# Editing a nanobody against the Fe-S metabolism protein SufE

The target is the bacterial Fe-S metabolism protein SufE.

Target sequence: METVNERIDQIVEEFVDLDGREKLELLLDFANRLPPLSADYLAKKENEDRRVHECQTSVFLWPEITDGSMQLVAEVAEEAPTVKGFVAILSEAVASRPQTEAQELPDDLLEKMGLADVLGMLRSRGLRAIVSRVRRELIDAE

Starting nanobody, numbered straight along its chain: QVQLVESGGGLVQAGGSLRLSCAASGSTSGILRRGWYRQAPGKQRELVAAILLKIEIDYADSVKGRFTLSRDNAKNTVYLQMNSLKPEDTAVYYCNVFESRNYWGQGTQVTVSS

Co-folded model of the target and the binder:
């Protein structure tokens, strides 16, 4: 099975050779892969402060460890499909991998994908905050 | 090449409203992001509002809830509706588009008196 680092390398390679429009279109494809919240997570959303307050976009994150394996459950506002696509990429990158691989998520993933100029400063700031929070919480989780 | 024509600036009392317009012409089919920046005397140019992929809109924290970015695709024009204006909104407002690089309009002055 591919490590988090190997998955990240493959995603970066898919993006770096694309022009700005192609990058955005690929993000929209990934957005369609992010599943809606289950009833359990809808209840958690009402009872836990899981919103990423650094983002103007409504983003809720549950980076979790189950039996030593990573999972990222998330909800992203439908009016922000590029953010939703990026979160879907993070979810797929860590899915079912050992917690020890959480350190393989780079803090500069957005820059490695060449997305910062395309998305603009405010959106890039929000996405960097999402990566940082996911990485930190997966590393620190029990 | 993209050409940008801004209009709608002027002098207004605090609490008032203005609507800025930016029409784009030339090779516009490749534009990915459109919006407005502003620059007050002695300050750095800052983002006010931008729209990505024709639907995703970001606002600077200082204008959120007061300014609304909208578009007219048939006219290749974006609008900035500025409500509840404050003296600190006084600046030159620049239309901006991004394709593979940024293109800038000439700027339009907005002055908000107390």
């Amino acid at each position: 099975m591919e490590t988090v680092n190997e998955r990240i390398d493959q995603i970066v390679e898919e993006f770096v050779d694309l022009d700005g429009r192609e990058k955005l279109e690929l993000l929209l494809d990934f957005a369609n892969r992010l599943p809606p919240l289950s009833a359990d997570y809808l209840a958690k959303k009402e009872n836990e402060d899981r919103r990423v307050h650094e983002c103007q976009t409504s983003v809720f994150l549950w980076p979790e460890i189950t039996d030593g394996s990573m999972q990222l459950v998330a909800e992203v506002a439908e009016e922000a499909p590029t953010v939703k696509g990026f979160v879907a990429i993070l979810s797929e990158a860590v899915a079912s991998r050992p917690q020890t691989e959480a350190q393989e998520l780079p803090d500069d993933l957005l820059e490695k994908m060449g997305l910062a100029d395309v998305l603009g400063m405010l959106r890039s700031r929000g996405l960097r905050a999402i990566v940082s929070r996911v990485r930190r919480e997966l590393i620190d989780a029990e | 090449q993209v050409q940008l024509v801004e209009s709608g600036g002027g002098l207004v009392q605090a609490g008032g409203s203005l609507r800025l317009s930016c029409a784009a012409s030339g090779s516009t089919s490749g534009i990915l992001r459109r919006g407005w920046y502003r620059q007050a005397p002695g300050k750095q140019r800052e983002l006010v509002a931008a729209i990505l992929l024709k639907i995703e809109i970001d606002y600077a924290d200082s204008v959120k809830g007061r300014f609304t970015l909208s578009r007219d695709n048939a006219k290749n024009t974006v609008y900035l509706q500025m409500n509840s204006l404050k003296p600190e909104d006084t600046a030159v407002y620049y239309c901006n588009v991004f394709e593979s690089r940024n293109y800038w309009g000439q700027g339009t002055q907005v002055t908000v008196s107390s």

Every structure and every binding effect described here is computed from models; none has been measured in an experiment.

## R34M, D58N, E99L

Q: Three changes go into the starting design at once: R34M in CDR1, D58N in CDR2 and E99L in CDR3. Should we worry that they wreck binding?

A: Yes, binding is predicted to worsen, so the starting design stays the baseline. Before the changes, only D58 of the three has a steady contact, packing on the target's L122 and forming a salt bridge with its R123. The variant gets no reliable modelled pose, so its new contacts can't be read. Losing a charge opposite R123 may hurt, but three changes together leave the blame unassigned.

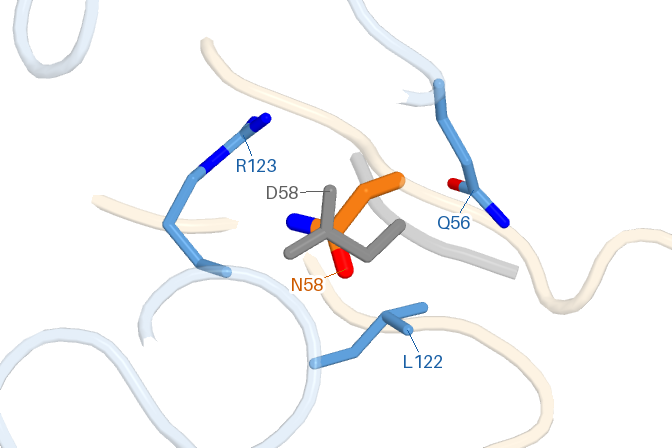
Close-up of D58N, with the old side chain in gray, the new one in orange and the target's Q56, L122 and R123 in blue. In every panel, a dashed line is a polar contact in that particular model; some don't hold up in repeat predictions, and the text doesn't count them.

## L32N

Q: What verdict would you give L32N, in CDR1, for binding the target?

A: Unfavourable; predicted binding drops a long way, and the baseline stands. In the baseline, L32 packs on the target's G20, R21 and L24. Asparagine is about as large as leucine but polar, so it probably makes a poor partner for this packing. The model finds no trustworthy placement for the variant, so that remains an inference.

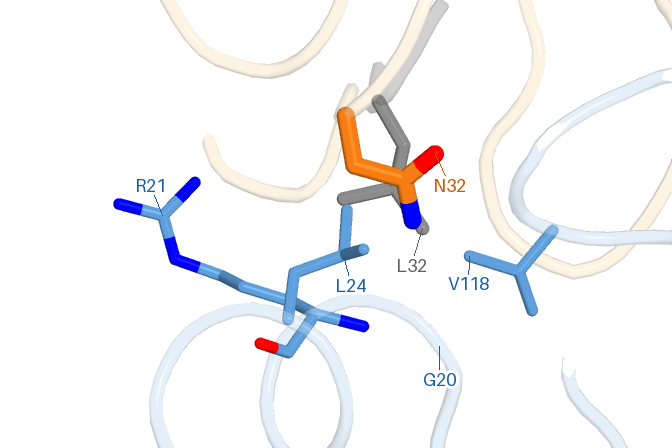
Close-up of L32N beside the target's G20, R21, L24 and V118.

## F98I

Q: Is the F98I variant, changed in CDR3, a stronger binder?

A: No, it is predicted to be a much weaker one, and F98 stays. That phenylalanine packs on D117 and V118 of the target. Isoleucine is also greasy, so the likely loss is the broad, flat aromatic ring. The variant's own pose is too uncertain to show what replaces it.

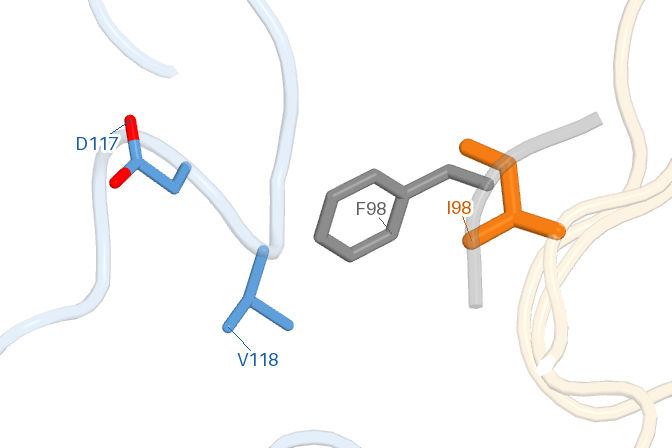
Close-up of F98I beside the target's D117 and V118.

## D58N

Q: Now D58N returns alone, in CDR2. What does it do to affinity for the target?

A: It leaves predicted affinity about unchanged, and the baseline keeps D58. The salt bridge to the target's R123 gives way to a hydrogen bond with the same residue, and the packing on L122 goes. Nearby, the binder's E56 loses its packing on A80 and R123, while D61 gains packing on Q56. Asparagine is neutral but still polar, which may be enough here. So D58N alone doesn't account for the poor showing of the earlier trio.

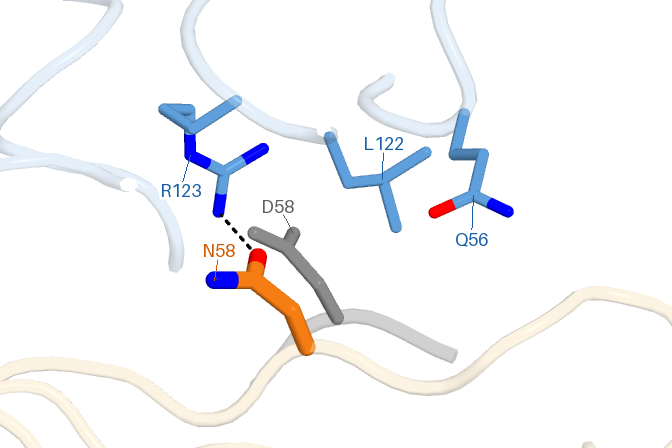
Close-up of D58N beside the target's Q56, L122 and R123.

## S29G, R33Y, Y59T

Q: This step combines S29G and R33Y in CDR1 with Y59T in CDR2. Might the set damage binding?

A: Yes, the prediction is weaker binding, and none of the three is kept. In the baseline, R33 reaches the target's backbone at D117 and V118 with side-chain hydrogen bonds and packs on G120. Y59 uses its own backbone to hydrogen-bond Q56, and S29 only grazes R21. The variant can't be placed with confidence. Replacing the charged arginine is a plausible cause, but this step can't separate it from the other two changes.

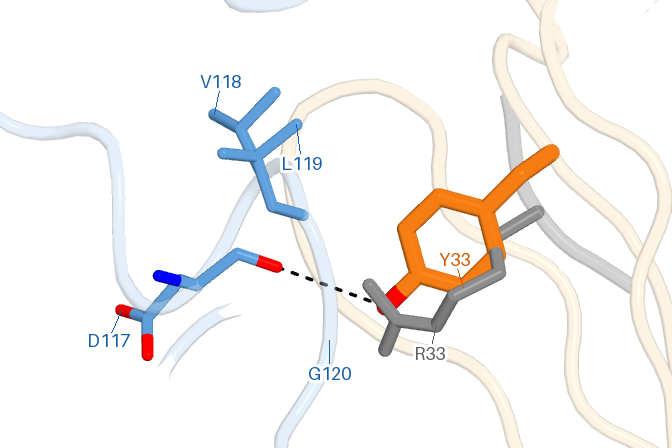
Close-up of R33Y beside the target's D117, V118, L119 and G120.

## R33S

Q: What verdict would you give R33S, a single change in CDR1?

A: Unfavourable; binding is predicted to go down, so R33 remains in the baseline. Its hydrogen bonds to the backbone of the target's D117 and V118, and its packing on G120, are what the change puts at risk. Serine is polar but much shorter, so it probably can't reach as far. No dependable pose emerges to check this.

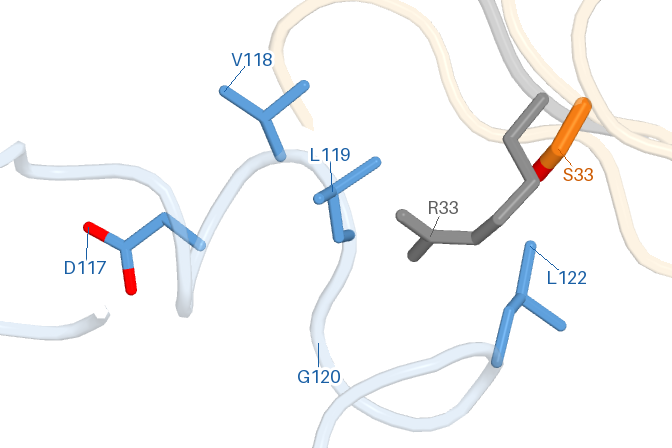
Close-up of R33S beside the target's D117, V118, L119, G120 and L122.

## R33Y

Q: Take R33Y by itself. Is this variant a stronger binder?

A: No, it is expected to bind far more weakly, and the baseline is unchanged. Tyrosine is large, so size alone doesn't rescue the position. It lacks arginine's positive charge and its several hydrogen-bonding groups, which may be what the backbone at the target's D117 and V118 calls for. The modelled pose is again unreliable. This result makes R33Y a strong suspect in the earlier trio.

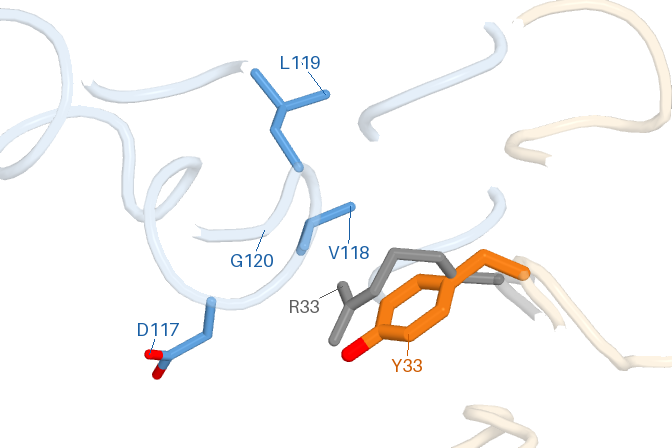
Close-up of R33Y beside the target's D117, V118, L119 and G120.

## N102D

Q: What does N102D, late in CDR3, do to affinity for the target?

A: It raises it, by prediction, and D102 joins the baseline. Yet neither N102 nor D102 has a steady contact with the target. The change swaps a neutral side chain for a negative one of similar size, but the contacts don't explain the gain.

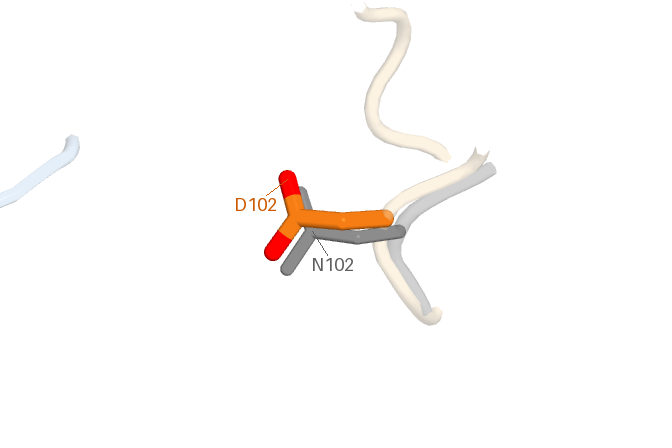
Close-up of N102D, with no target residue near enough to be drawn.

## R33K, D58K, F98L

Q: Three changes again: R33K in CDR1, D58K in CDR2 and F98L in CDR3. Are they a threat to binding?

A: Yes, a serious one; predicted binding falls far, and all three are dropped. They touch R33's hydrogen bonds to the target's backbone at D117 and V118, D58's salt bridge with R123, and F98's packing on D117 and V118. D58K would set a positive charge where a negative one faces the target's arginine, a likely source of repulsion. Still, the variant has no credible pose, and nothing here isolates one change.

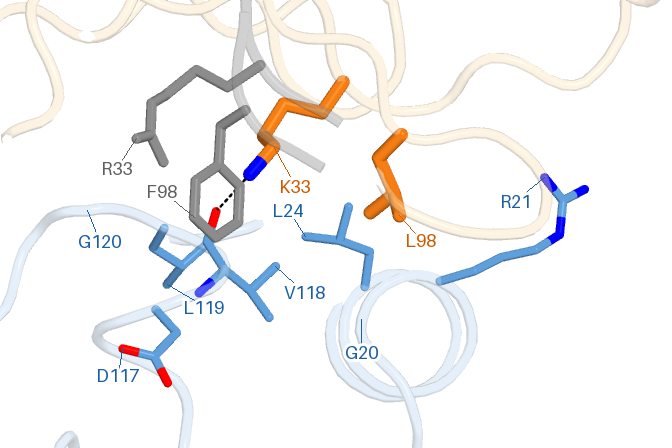
Close-up of R33K and F98L beside the target's G20, R21, L24, D117, V118, L119 and G120.

## F98Y

Q: What verdict would you give F98Y, in CDR3?

A: Neutral; predicted binding is about flat, and the baseline keeps F98 for now. Y98 packs on the target's D117 and V118 just as F98 does. Tyrosine keeps the aromatic ring, which probably explains the tolerance. Elsewhere, the binder's L52 gains packing on L119, while D61 loses a hydrogen bond to Q56.

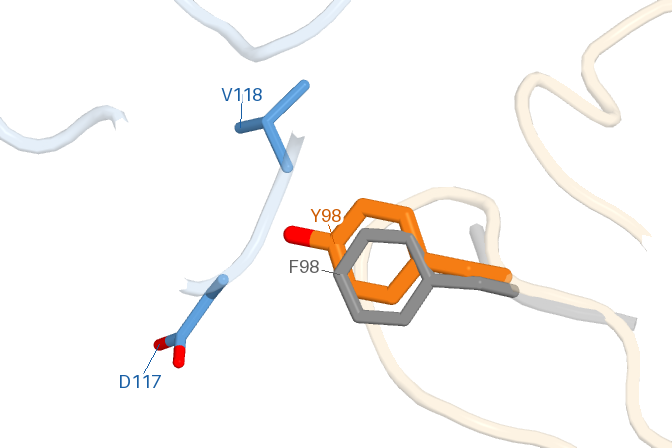
Close-up of F98Y beside the target's D117 and V118.

## L32A, D58E, F98Y

Q: F98Y comes back with L32A in CDR1 and D58E in CDR2. Is the combined variant a stronger binder?

A: Yes, it is predicted to be stronger, and all three changes enter the baseline. A32 still packs on the target's G20 and R21, and Y98 still packs on D117 and V118. E58 keeps the salt bridge with R123 and adds packing on it, plus a hydrogen bond to its backbone. L53 also gains packing on R21, E25 and L28, though I55 loses P81. Glutamate's longer acidic side chain may help, but the credit belongs to the set.

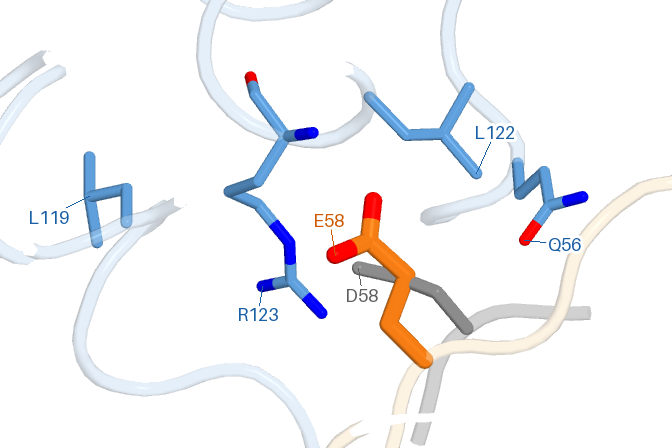
Close-up of D58E beside the target's Q56, L119, L122 and R123.

## Y98K

Q: What does Y98K, in CDR3, do to affinity for the target?

A: It lowers it, according to the prediction, so Y98 stays. K98 forms a salt bridge with the target's D117, but the packing on D117 and V118 disappears. The new attraction probably doesn't repay the lost aromatic surface. The binder's D102 also comes close to D117, which puts two negative charges near each other.

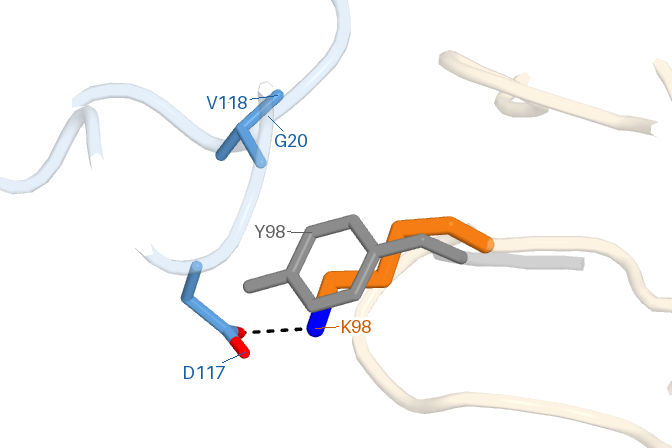
Close-up of Y98K beside the target's G20, D117 and V118.

## L52F

Q: Leucine becomes phenylalanine in CDR2: L52F. Does this larger side chain spoil binding?

A: No, it is predicted to improve binding, and F52 is carried forward. L52 packs on the target's L24; F52 keeps that contact and adds L119. A bigger greasy surface likely pays here. It seems to outweigh some losses, namely E56's packing on R123 and E58's hydrogen bond to R123's backbone. D61 also regains packing on Q56.

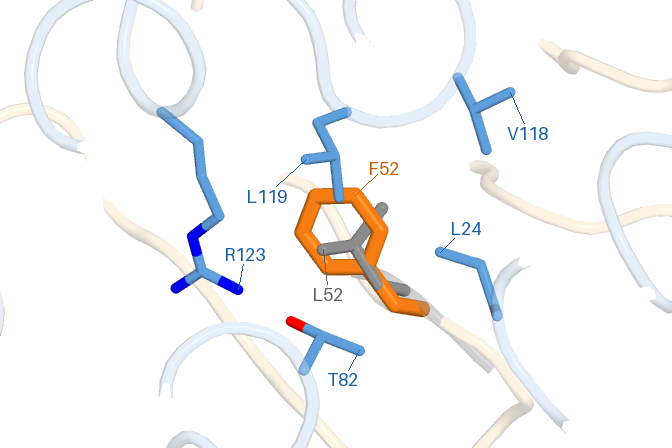
Close-up of L52F beside the target's L24, T82, V118, L119 and R123.

## E56P

Q: What verdict would you give E56P, also in CDR2?

A: Strongly unfavourable; binding is predicted to collapse, and E56 is retained. It packs on the target's A80, P81 and T82, hydrogen-bonds both the side chain and backbone of T82, and forms a salt bridge with R123. Proline has neither the charge nor the polar side chain to replace these. It also stiffens the loop, so the two effects can't be told apart, and the variant's pose is not dependable.

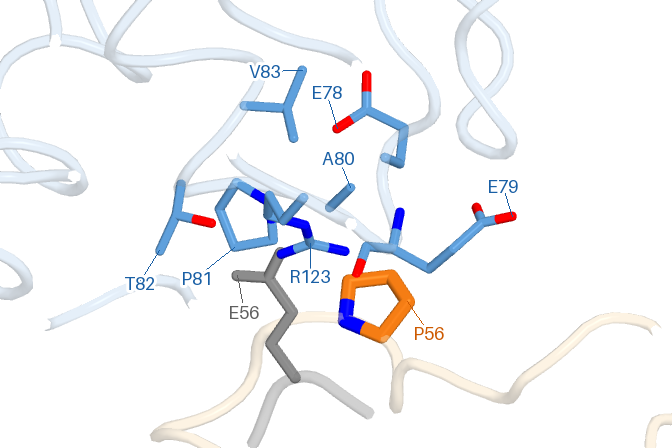
Close-up of E56P, laid onto the earlier design's pose, beside the target's E78, E79, A80, P81, T82, V83 and R123.

## I55F

Q: Is the I55F variant, changed in CDR2, a stronger binder?

A: Yes, predicted binding improves, and F55 joins the baseline. I55 makes only glancing contact with the target's L28, whereas F55 packs on P81. The larger aromatic side chain probably covers more of this greasy patch.

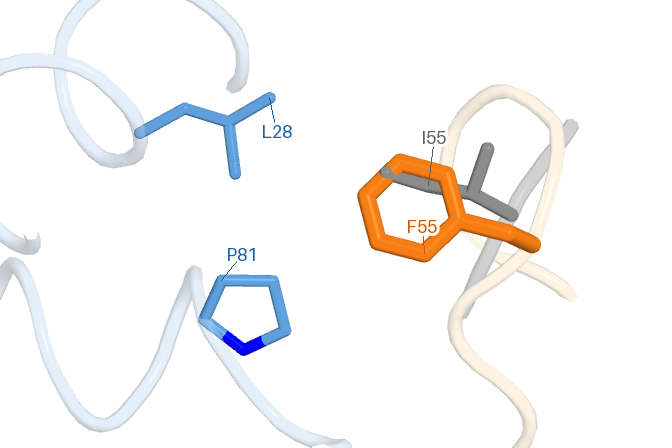
Close-up of I55F beside the target's L28 and P81.

## G30V

Q: What does G30V, in CDR1, do to affinity for the target?

A: It lowers it sharply in the prediction, and G30 stays. G30 itself hardly meets the target's R21, and V30 has no steady contact. The trouble shows next door: A32 loses its packing on G20 and R21, and F52 loses R123. S29 and I31 gain contacts with R21, and I31 also reaches E25, without making up for it. Valine's added bulk may shift the loop.

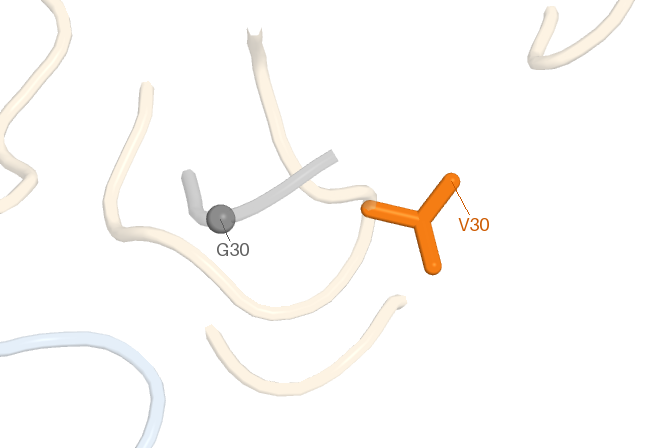
Close-up of G30V, with the old binder laid onto the new pose and no target residue near enough to be drawn.

## R34M

Q: R34M, in CDR1, is back, this time alone. Should we fear for binding?

A: No, binding is predicted to improve, and M34 is carried forward. Neither R34 nor M34 steadily touches the target, so the contacts don't explain the gain. The earlier trio containing R34M did poorly, but it was built on a different baseline and also carried D58N and E99L.

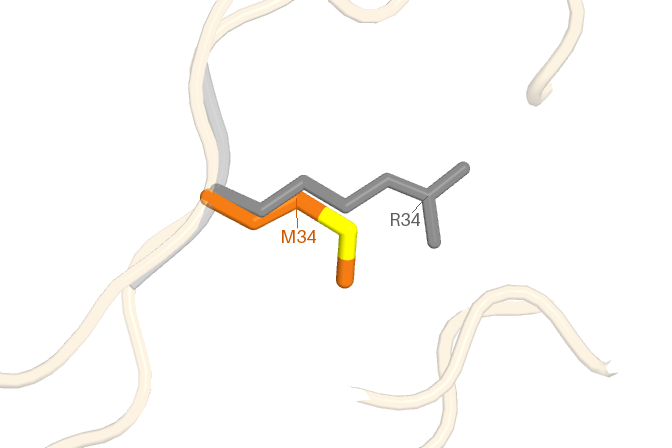
Close-up of R34M, with no target residue near enough to be drawn.

## Y98I

Q: What verdict would you give Y98I, in CDR3?

A: Unfavourable, and by a wide margin; predicted binding falls and Y98 stays. I98 packs only on the target's V118, losing D117. R33 also loses its hydrogen bonds to the backbone of D117 and V118. New hydrogen bonds from S29 to R21 and from D61 to Q56 don't compensate. As with F98I, a greasy side chain without an aromatic ring seems insufficient.

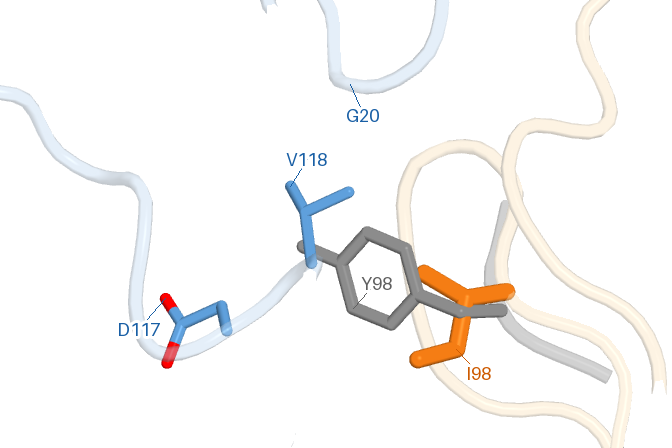
Close-up of Y98I beside the target's G20, D117 and V118.

## The final design

The best design is the baseline after R34M, carrying L32A, R34M, L52F, I55F, D58E, F98Y and N102D. It is predicted to bind far better than the start.

Final sequence: QVQLVESGGGLVQAGGSLRLSCAASGSTSGIARMGWYRQAPGKQRELVAAIFLKFEIEYADSVKGRFTLSRDNAKNTVYLQMNSLKPEDTAVYYCNVYESRDYWGQGTQVTVSS

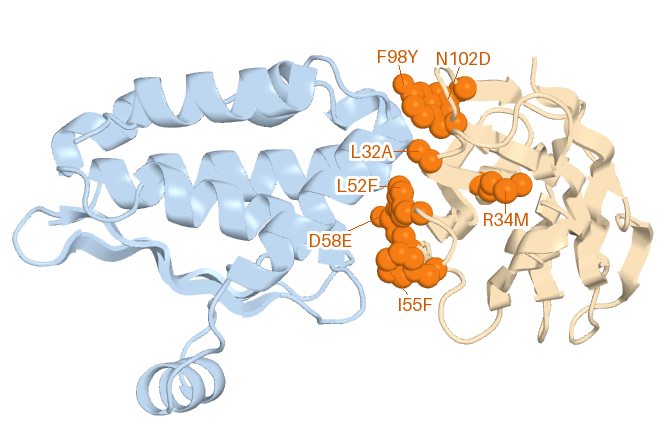
The whole final complex, with the target in pale blue, the binder in pale orange and the side chains that differ from the start as orange spheres.

## What this target wants from a binder

The predictions favor an aromatic side chain at binder position 98, against the target's D117 and V118. Phenylalanine and tyrosine fare alike there, while isoleucine and lysine lose ground. Beside it, keep R33 for the backbone of D117 and V118: serine and tyrosine both do worse, and lysine fails only in company, so it is not cleanly judged.

In CDR2, the predictions favor phenylalanine at 52, facing L24 and L119, and at 55, facing P81. Keep E56 for T82 and R123, remembering that proline is the only replacement tried. At 58, an acidic side chain suits R123, but asparagine does about as well as aspartate, and glutamate's benefit is never isolated. A lysine there looks risky, though it too is untested alone.

In CDR1, position 32 seems to want a nonpolar side chain against G20 and R21: asparagine does badly, while alanine is accepted as part of a winning set. Avoid bulk at G30. Finally, N102D and R34M are worth keeping by prediction, but without touching the target they offer no contact rule to copy.